The binder covers a surface of 3-oxoacyl-[acyl-carrier-protein] reductase built from loops and their flanking helices, where aromatic and aliphatic side chains lie among polar and charged ones.

Target sequence: MSEADFEGRTVLVTGGSRGIGRACCLRLGKAGARVAVNYHSRADDALETARQVEALGAEAMTVQANVADETSVADMVARVNERLGSIDMLVNNAGIFEYVDHEHATLEHWKRTIEVNLTGLYIVTWAVKPQMIEKKFGRIVNMSSISALRPRPYGIAYAASKAGMIAFTQSTADALVSHNIRVNAVAPGLIETEIIDDVDQPTIDRLIDQTPMKRIGTPDEIADVVHYLLSEASRFMTGQTLVASGGRVMLP

Starting nanobody (VHH): EVQLVESGGGLVQPGGSLRLSCAASGFTLSSAVVGWFRQAPGQEREFVALIHGGTGVTDYEDSAKGRFTISRDNAKNTVYLQMNSLKPEDTGVYFCAAKVAIPDTDDVVDYWGQGTQVTVSS

In silico complex, binder last:
């Protein structure tokens, strides 16, 4: 995998303003892609992501959209097509997580989580796949979570949405493969965030101890897996979920 | 560093009001449940109220219902406890506490503030 893997390609990254989404934008831009940085509410962070992509020598744009709003997504895709050309690669990374114990959970919270994380996945994919089908080329990576595989009691709606994404990946991969479209997923584990930066050392030590590799992963390390799944190095892979967790979660 | 900084405590007469603030840094309220606990001299900390930062769902201990209101301002990353009709029994140190989920993990971490004194003089 190298600096020119995506020369001449356009990628849309949903939720590209910070964290893993930003790292994906930077990684793919470094590899020659034109990068559309989607954001919902964090415009300044998205502009910073686009600036950093441009500093690497790649073309970038920011584009506001609510992934749960079909009209908003259609407008986003049209603007990306106008500015950067047809979308060759899609990273579905936009999502929300809210801590909710079962005693205080509401149907409204469930609906909001499913709508953004799962329905939004459908909306963006359905807006992008027609142009991929027409040109017989597409590469899609869906950002799941180890919560899909080892769910916890404080993220019931989140875990359900991320598990649904794995099945969505499998089914769309099978449905779209005849059009030269590959669809895969990544399930990240514990990844460096602003929350982790401020956690006290005893808590950090406990989190690290629960990870066989004995360290916290970085957004860049997840972006490397995303790069691999979008590249020709993975040309015989579709419908797969790669767990990148330092061993916190293992599949048989 | 995650920090919870309480303010707004003080001395008040019975029947009076106070508004406590808990300014959070190092995490976004929408990923957390934030609450207030109080500790009277010689007693254990007891639950007063909580709010889910993302959903806005609240819960109160029985004696606080109708008198206290917990709220949040996600733009300021701050949680408030409005205390009305204060009684001498409400005297104590009030602590802000948060349960913060680490996104895309199976872990939840608890944080506590330093506390702010509330004194209701009879």
């Amino acid at each position: 995998m190298s600096e020119a893997d995506f020369e001449g390609r356009t990628v849309l990254v949903t939720g590209g303003s910070r964290g893993i989404g930003r790292a994906c934008c930077l990684r793919l831009g470094k590899a020659g892609a034109r990068v559309a940085v989607n954001y919902h509410s964090r415009a300044d962070d998205a502009l910073e992501t686009a600036r950093q992509v441009e500093a690497l020598g790649a073309e970038a744009m920011t584009v506001q959209a609510n992934v749960a709003d079909e009209t908003s997504v259609a407008d986003m895709v049209a603007r990306v097509n106008e500015r950067l050309g047809s979308i060759d690669m899609l990273v579905n990374n936009a999502g929300i997580f809210e801590y909710v114990d079962h005693e205080h959970a509401t149907l409204e919270h469930w609906k909001r989580t499913i709508e953004v994380n799962l329905t939004g996945l459908y909306i963006v994919t359905w807006a992008v796949k027609p142009q991929m089908i027409e040109k017989k080329f597409g590469r899609i990576v869906n950002m799941s979570s180890i919560s899909a595989l080892r769910p916890r009691p404080y993220g019931i709606a989140y875990a359900a949405s991320k598990a649904g994404m794995i099945a969505f990946t499998q089914s769309t991969a099978d449905a779209l493969v005849s059009h030269n479209i590959r669809v895969n997923a990544v399930a990240p584990g514990l990844i460096e965030t602003e929350i982790i930066d401020d956690v006290d050392q005893p808590t950090i030590d406990r989190l690290i101890d629960q990870t066989p590799m004995k360290r916290i992963g970085t957004p860049d390390e997840i972006a490397d897996v995303v790069h691999y799944l979008l590249s020709e190095a993975s040309r015989f892979m579709t419908g797969q979920t790669l767990v990148a967790s330092g061993g916190r979660v293992m599949l048989p | 560093e995650v920090q919870l900084v309480e303010s707004g405590g003080g001395l008040v007469q019975p029947g009076g009001s106070l508004r406590l603030s808990c300014a959070a840094s190092g995490f976004t309220l929408s990923s957390a449940v934030v609450g207030w606990f109080r500790q009277a001299p010689g007693q254990e900390r007891e639950f007063v109220a909580l709010i889910h930062g993302g959903t806005g769902v609240t819960d109160y201990e029985d004696s606080a219902k109708g008198r206290f209101t917990i709220s949040r301002d996600n733009a300021k990353n701050t949680v408030y406890l409005q205390m009305n009709s204060l009684k001498p029994e409400d005297t104590g140190v009030y602590f802000c506490a948060a349960k913060v989920a680490i996104p895309d993990t199976d872990d939840v971490v608890d944080y506590w503030g330093q506390g702010t004194q509330v004194t209701v003089s009879s």

Residues are numbered sequentially along each chain, not by an antibody scheme. All structures here are modeled, so read every contact and binding effect as a prediction rather than a measurement.

## Step 1: T55Y, I102Y, D104M

These swaps enlarge one CDR2 residue and two in CDR3. The starting binder has no reliable placement on the target, so its contacts are unknown. Given all three, it is predicted to bind worse. The variant is also unplaced, leaving the cause open.

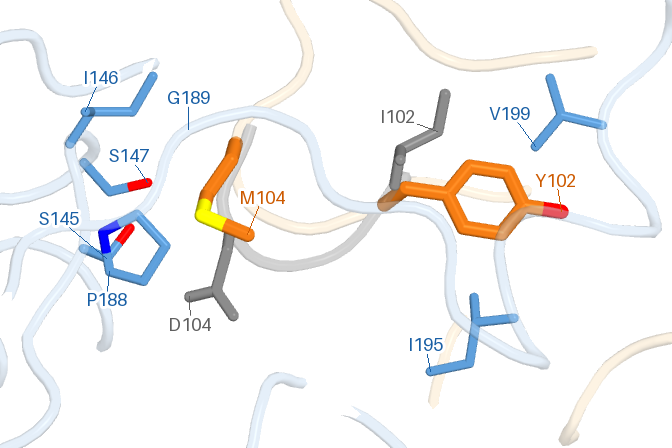
D104M and I102Y near target Ser145, Ile146, Ser147 and Ile195, with old side chains gray, new ones orange and target residues blue. Each close-up shows one of several predicted models, with close polar atoms joined by dashes; only those that persist from model to model count as bonds in the text.

## Step 2: V109S

Binder Val109 in CDR3, with no assignable partner, becomes a small, polar serine. The modeled interface is likely about as good as the starting one. No clear binding mode emerges, and valine stays.

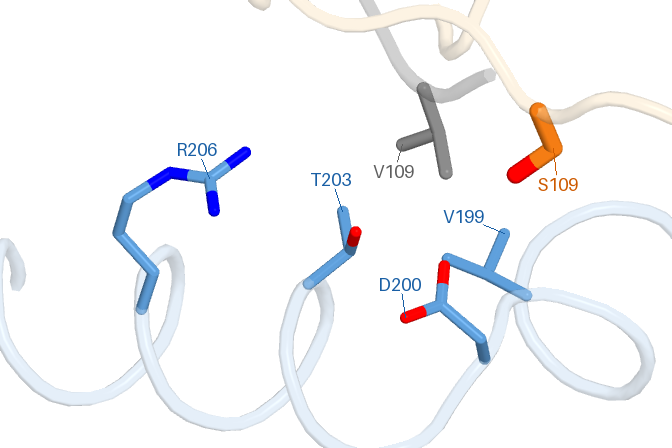
V109S near target Val199, Thr203 and Arg206.

## Step 3: G54K

A long, positive lysine replaces binder Gly54 in CDR2, whose contacts are undefined. With G54K installed, the binder is expected to be inferior. Its position remains too uncertain to say why.

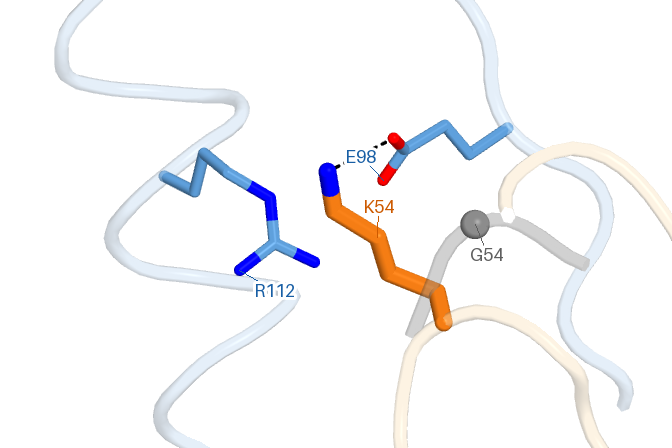
G54K near target Glu98 and Arg112.

## Step 4: D107P

Proline removes the charge of binder Asp107 in CDR3, also without known partners, and restricts the backbone. When it is introduced, predicted binding holds steady. Placement is still unresolved, and the swap is dropped.

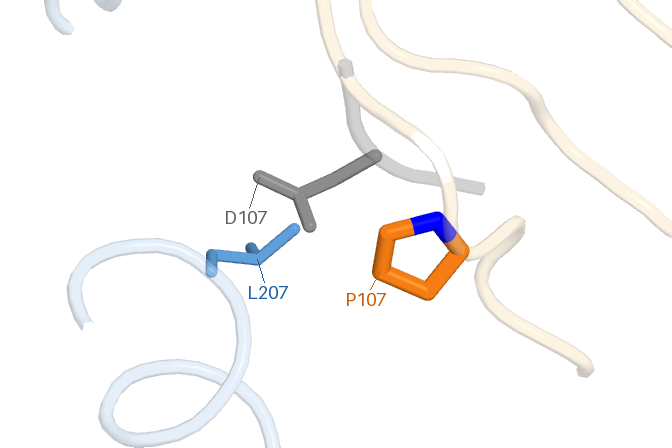
D107P near target Leu207, with the old binder overlaid on the new pose.

## Step 5: V100Q

Binder Val100 in CDR3 has no established contact. If given a polar glutamine here, the binder is expected to bind much as before. No dependable contacts appear, and valine is kept.

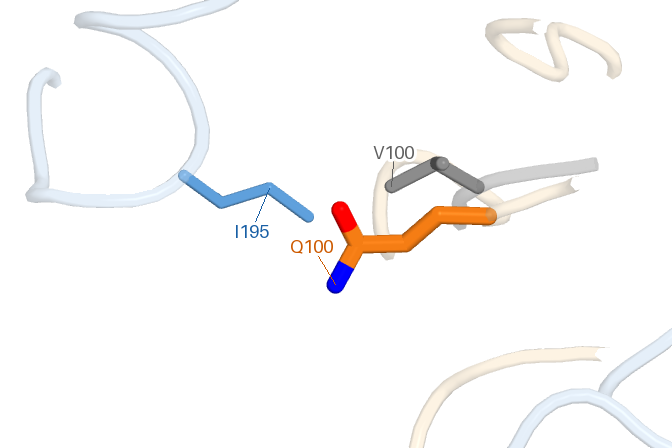
V100Q near target Ile195.

## Step 6: D59L, A101W, D106Y

These swaps remove two acids and add hydrophobic bulk at CDR2 and CDR3 positions with unknown partners. The computed interface is likely worse than that of the current lead, still the starting design. Neither model is firm enough to explain this.

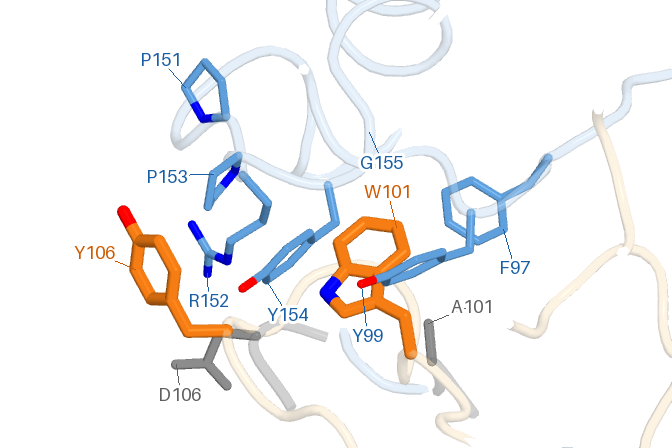
D106Y and A101W near target Phe97, Tyr99 and Arg152, with the old binder overlaid on the new pose.

## Step 7: G54A

Binder Gly54, still without defined contacts, gains a methyl group. With G54A installed, the binder is predicted to be superior, and it becomes the current lead. It now has a credible placement, with Ala54 resting against target Glu98. Since lysine fares worse, a small side chain may fit best here, perhaps also steadying the loop.

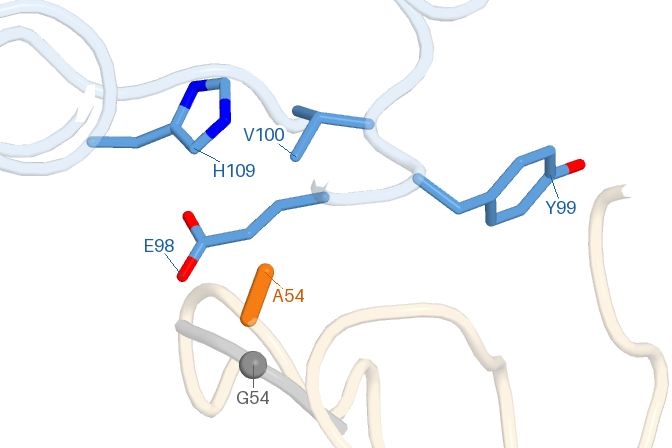
G54A near target Glu98, Tyr99, Val100 and His109.

## Step 8: D107E

Binder Asp107 lies against target Arg206 and Leu207, forming a salt bridge with the arginine. When D107E lengthens it, predicted binding is essentially unchanged. Glutamate keeps those contacts, suggesting that either acid can reach. Elsewhere, binder Asp104 gains a hydrogen bond to the target's Ser147 backbone, while binder Asp106 loses packing against target Arg152. The swap is set aside.

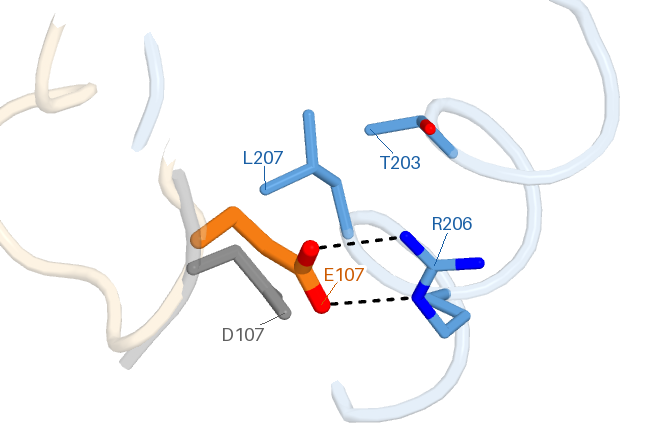
D107E near target Thr203, Arg206 and Leu207.

## Step 9: S30G

Binder Ser30 in CDR1 touches target Glu98 and shares a backbone-to-backbone hydrogen bond with target Tyr99. Given S30G, the binder is predicted to bind better, and the swap is kept. The hydrogen bond survives, but the packing disappears. Glycine may let the backbone adopt that bonding geometry with less strain.

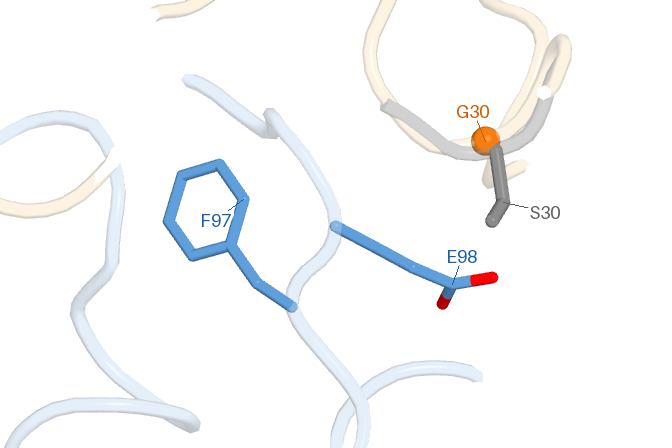
S30G near target Phe97 and Glu98.

## Step 10: S31D, V33N, A54R

In CDR1, binder Ser31 grazes target Tyr99 and Val33 packs against it. Binder Ala54 touches target Glu98, and its backbone hydrogen-bonds to target Arg112. With these swaps, the modeled interface is likely far worse than the current lead's, and reliable placement is lost. A polar group against the tyrosine ring, or arginine near arginine, could be responsible, but no swap is isolated.

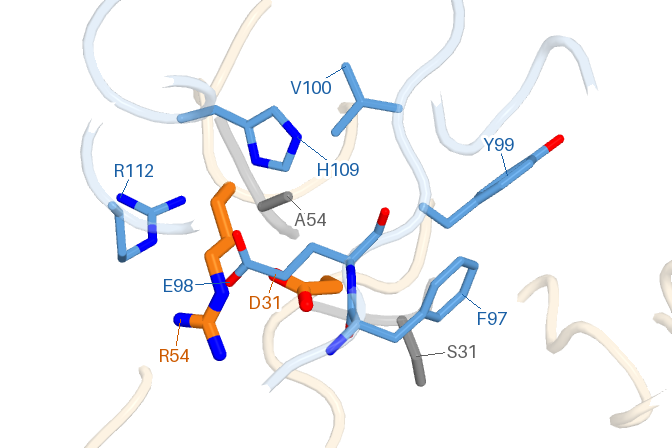
A54R and S31D near target Glu98, Tyr99 and Arg112, with the variant overlaid on the earlier design's pose.

## Step 11: G26R, A32F, A101V

Three small binder residues grow. In CDR1, Gly26 brushes target Glu194 and Ile195, and Ala32 brushes target Tyr99; in CDR3, Ala101 sits against target Phe97 and Tyr99. With these swaps installed, the binder is expected to be inferior, so none is kept. It no longer docks convincingly, possibly because of crowding.

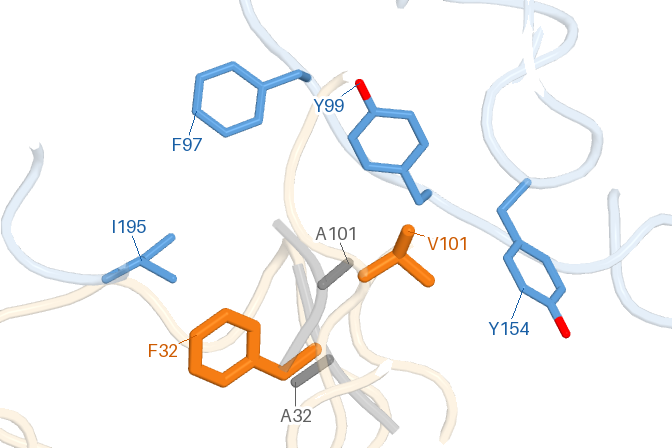
A101V and A32F near target Phe97, Tyr99 and Ile195.

## Step 12: D104Q, D106Q

Binder Asp104 hydrogen-bonds to target Ser145 and Ser147 and touches Ile146 between them, while binder Asp106 forms a salt bridge with target Arg152. When both become glutamine, predicted binding holds steady.

Gln104 still bonds to both serines. Gln106 packs against target Phe97, Arg152 and Gly155 and bonds to the target's Tyr154 and Gly155 backbone. Packing shifts elsewhere, and the salt bridges to target Arg152 and Arg206 disappear. Gains and losses plausibly cancel, and the aspartates stay.

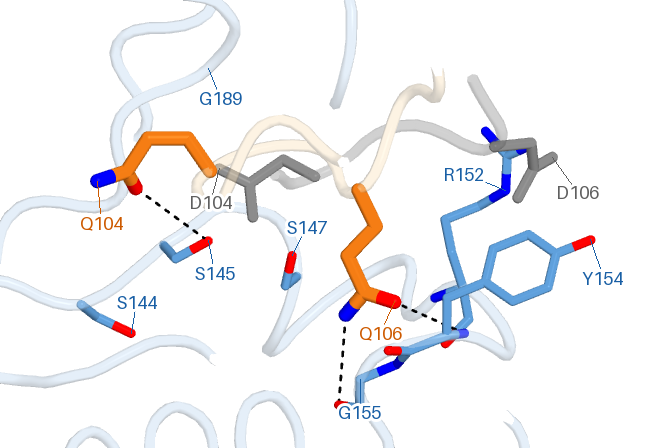
D104Q and D106Q near target Ser145, Ser147, Arg152 and Gly155.

## Step 13: T58A

Binder Thr58 in CDR2 makes no lasting target contact. Given T58A, the binder is expected to bind no differently. Alanine also stays clear of the target, which probably explains this, although binder Ile102 loses its packing on target Ile195. The current lead is unchanged.

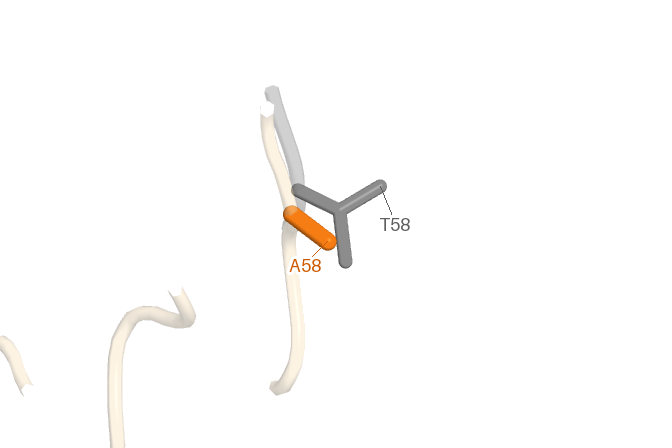
T58A, with no target residue close enough to draw.

## Step 14: H52F, T58A, D107E

Binder His52 in CDR2 rests on target His104, Thr58 has no steady partner, and Asp107 engages target Arg206 and Leu207. With all three swapped, the computed interface is likely far better, and this design becomes the current lead.

Phe52 spreads across target Val100, Asp101 and His104, Ala58 stays uninvolved, and Glu107 keeps the salt bridge. Binder Asp59 gains a hydrogen bond to target His104, and binder Thr55 and Thr105 gain packing on target His109 and Leu207, respectively. Some contact with target Ile195 is lost. T58A and D107E are neutral singly, which hints that the phenyl ring's broader packing matters, but H52F is not tested alone.

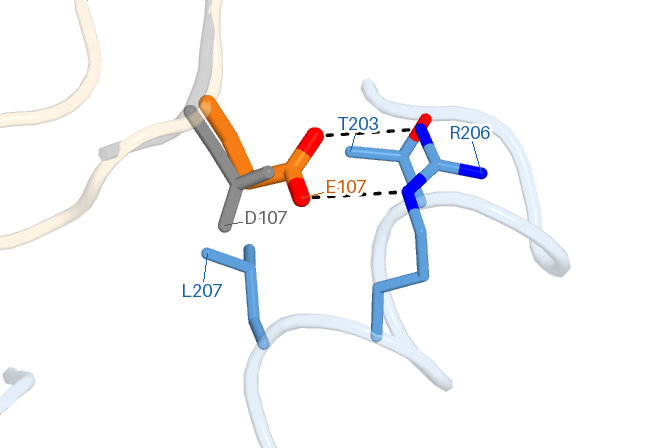
D107E near target Thr203, Arg206 and Leu207.

## Step 15: F27L, T55M, I102R

Binder Phe27 in CDR1 touches target Ile195. Binder Thr55 nestles among target Val100, Thr106 and His109 and hydrogen-bonds to the target's His104 backbone, while binder Ile102 meets target Ile196 and Leu207. When these swaps are introduced, predicted binding declines sharply, and they are discarded. The variant has no trustworthy placement. Losing threonine's hydroxyl or forcing charge into a hydrophobic patch could explain this, though the effects cannot be separated.

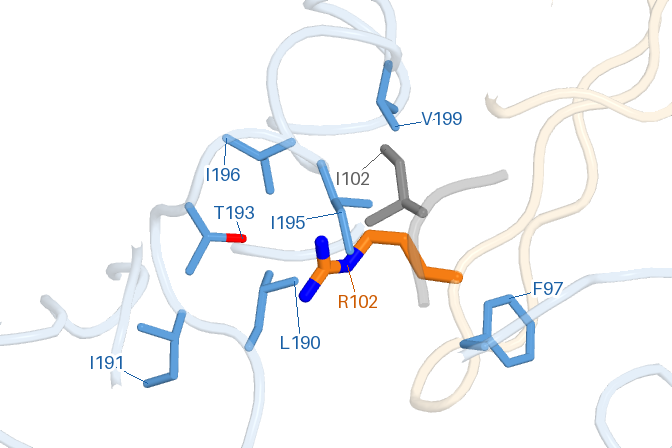
I102R near target Leu190, Ile195, Ile196 and Val199.

## Step 16: S31I, V34I

In CDR1, binder Ser31 only skims target Tyr99, and Val34 has no consistent target contact. With both isoleucines installed, the binder is predicted to be superior, and both are kept. Ile31 packs against target Phe97, while Ile34 stays off the interface. Binder Ile102 gains target Val199, although binder Phe27 and Glu107 lose packing on target Ile195 and Arg206, respectively. Added hydrophobic contact may help, but the credit belongs to the pair.

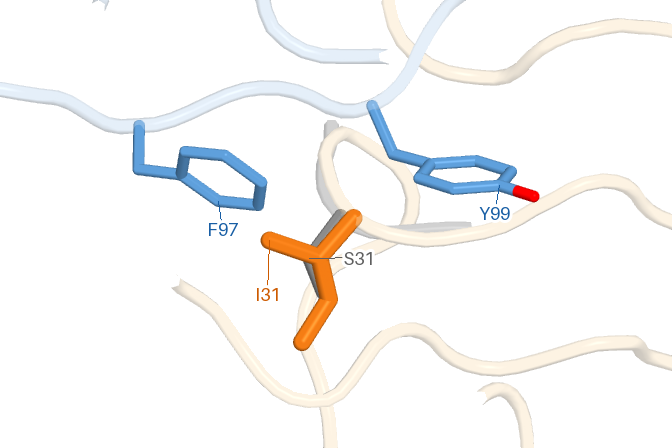
S31I near target Phe97 and Tyr99.

## What the target wants

The best design carries S30G, S31I, V34I, H52F, G54A, T58A and D107E. It has a confidently modeled interface and is predicted to bind far better than the start.

Final sequence: EVQLVESGGGLVQPGGSLRLSCAASGFTLGIAVIGWFRQAPGQEREFVALIFGATGVADYEDSAKGRFTISRDNAKNTVYLQMNSLKPEDTGVYFCAAKVAIPDTDEVVDYWGQGTQVTVSS

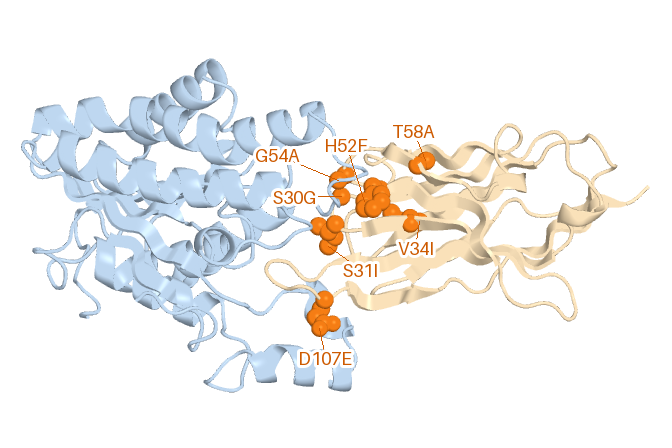
The final complex, with the target pale blue, the binder pale orange and side chains that differ from the start as orange spheres.

The predictions favor nonpolar cover for the target loop from Phe97 to His104, supplied by binder Ile31, Val33, Phe52, Ala101, Pro103 and Val108. Nearby, they favor glycine at binder position 30 and alanine at 54, with Thr55 and Asp59 hydrogen-bonding to target His104.

In CDR3, the favored design places hydrophobic Ile102 against target Ile196, Val199 and Leu207. Binder Asp104 bonds to target Ser145 and Ser147, and acids at 106 and 107 pair with target Arg152 and Arg206. Either acid serves at 107, and glutamines at 104 and 106 together are tolerated.

The predictions argue against long, positive side chains at binder position 54. On weaker evidence from combined swaps, they also discourage acidic or amide groups at 31 and 33, extra bulk at 32, 55 and 101, and arginine or tyrosine at 102.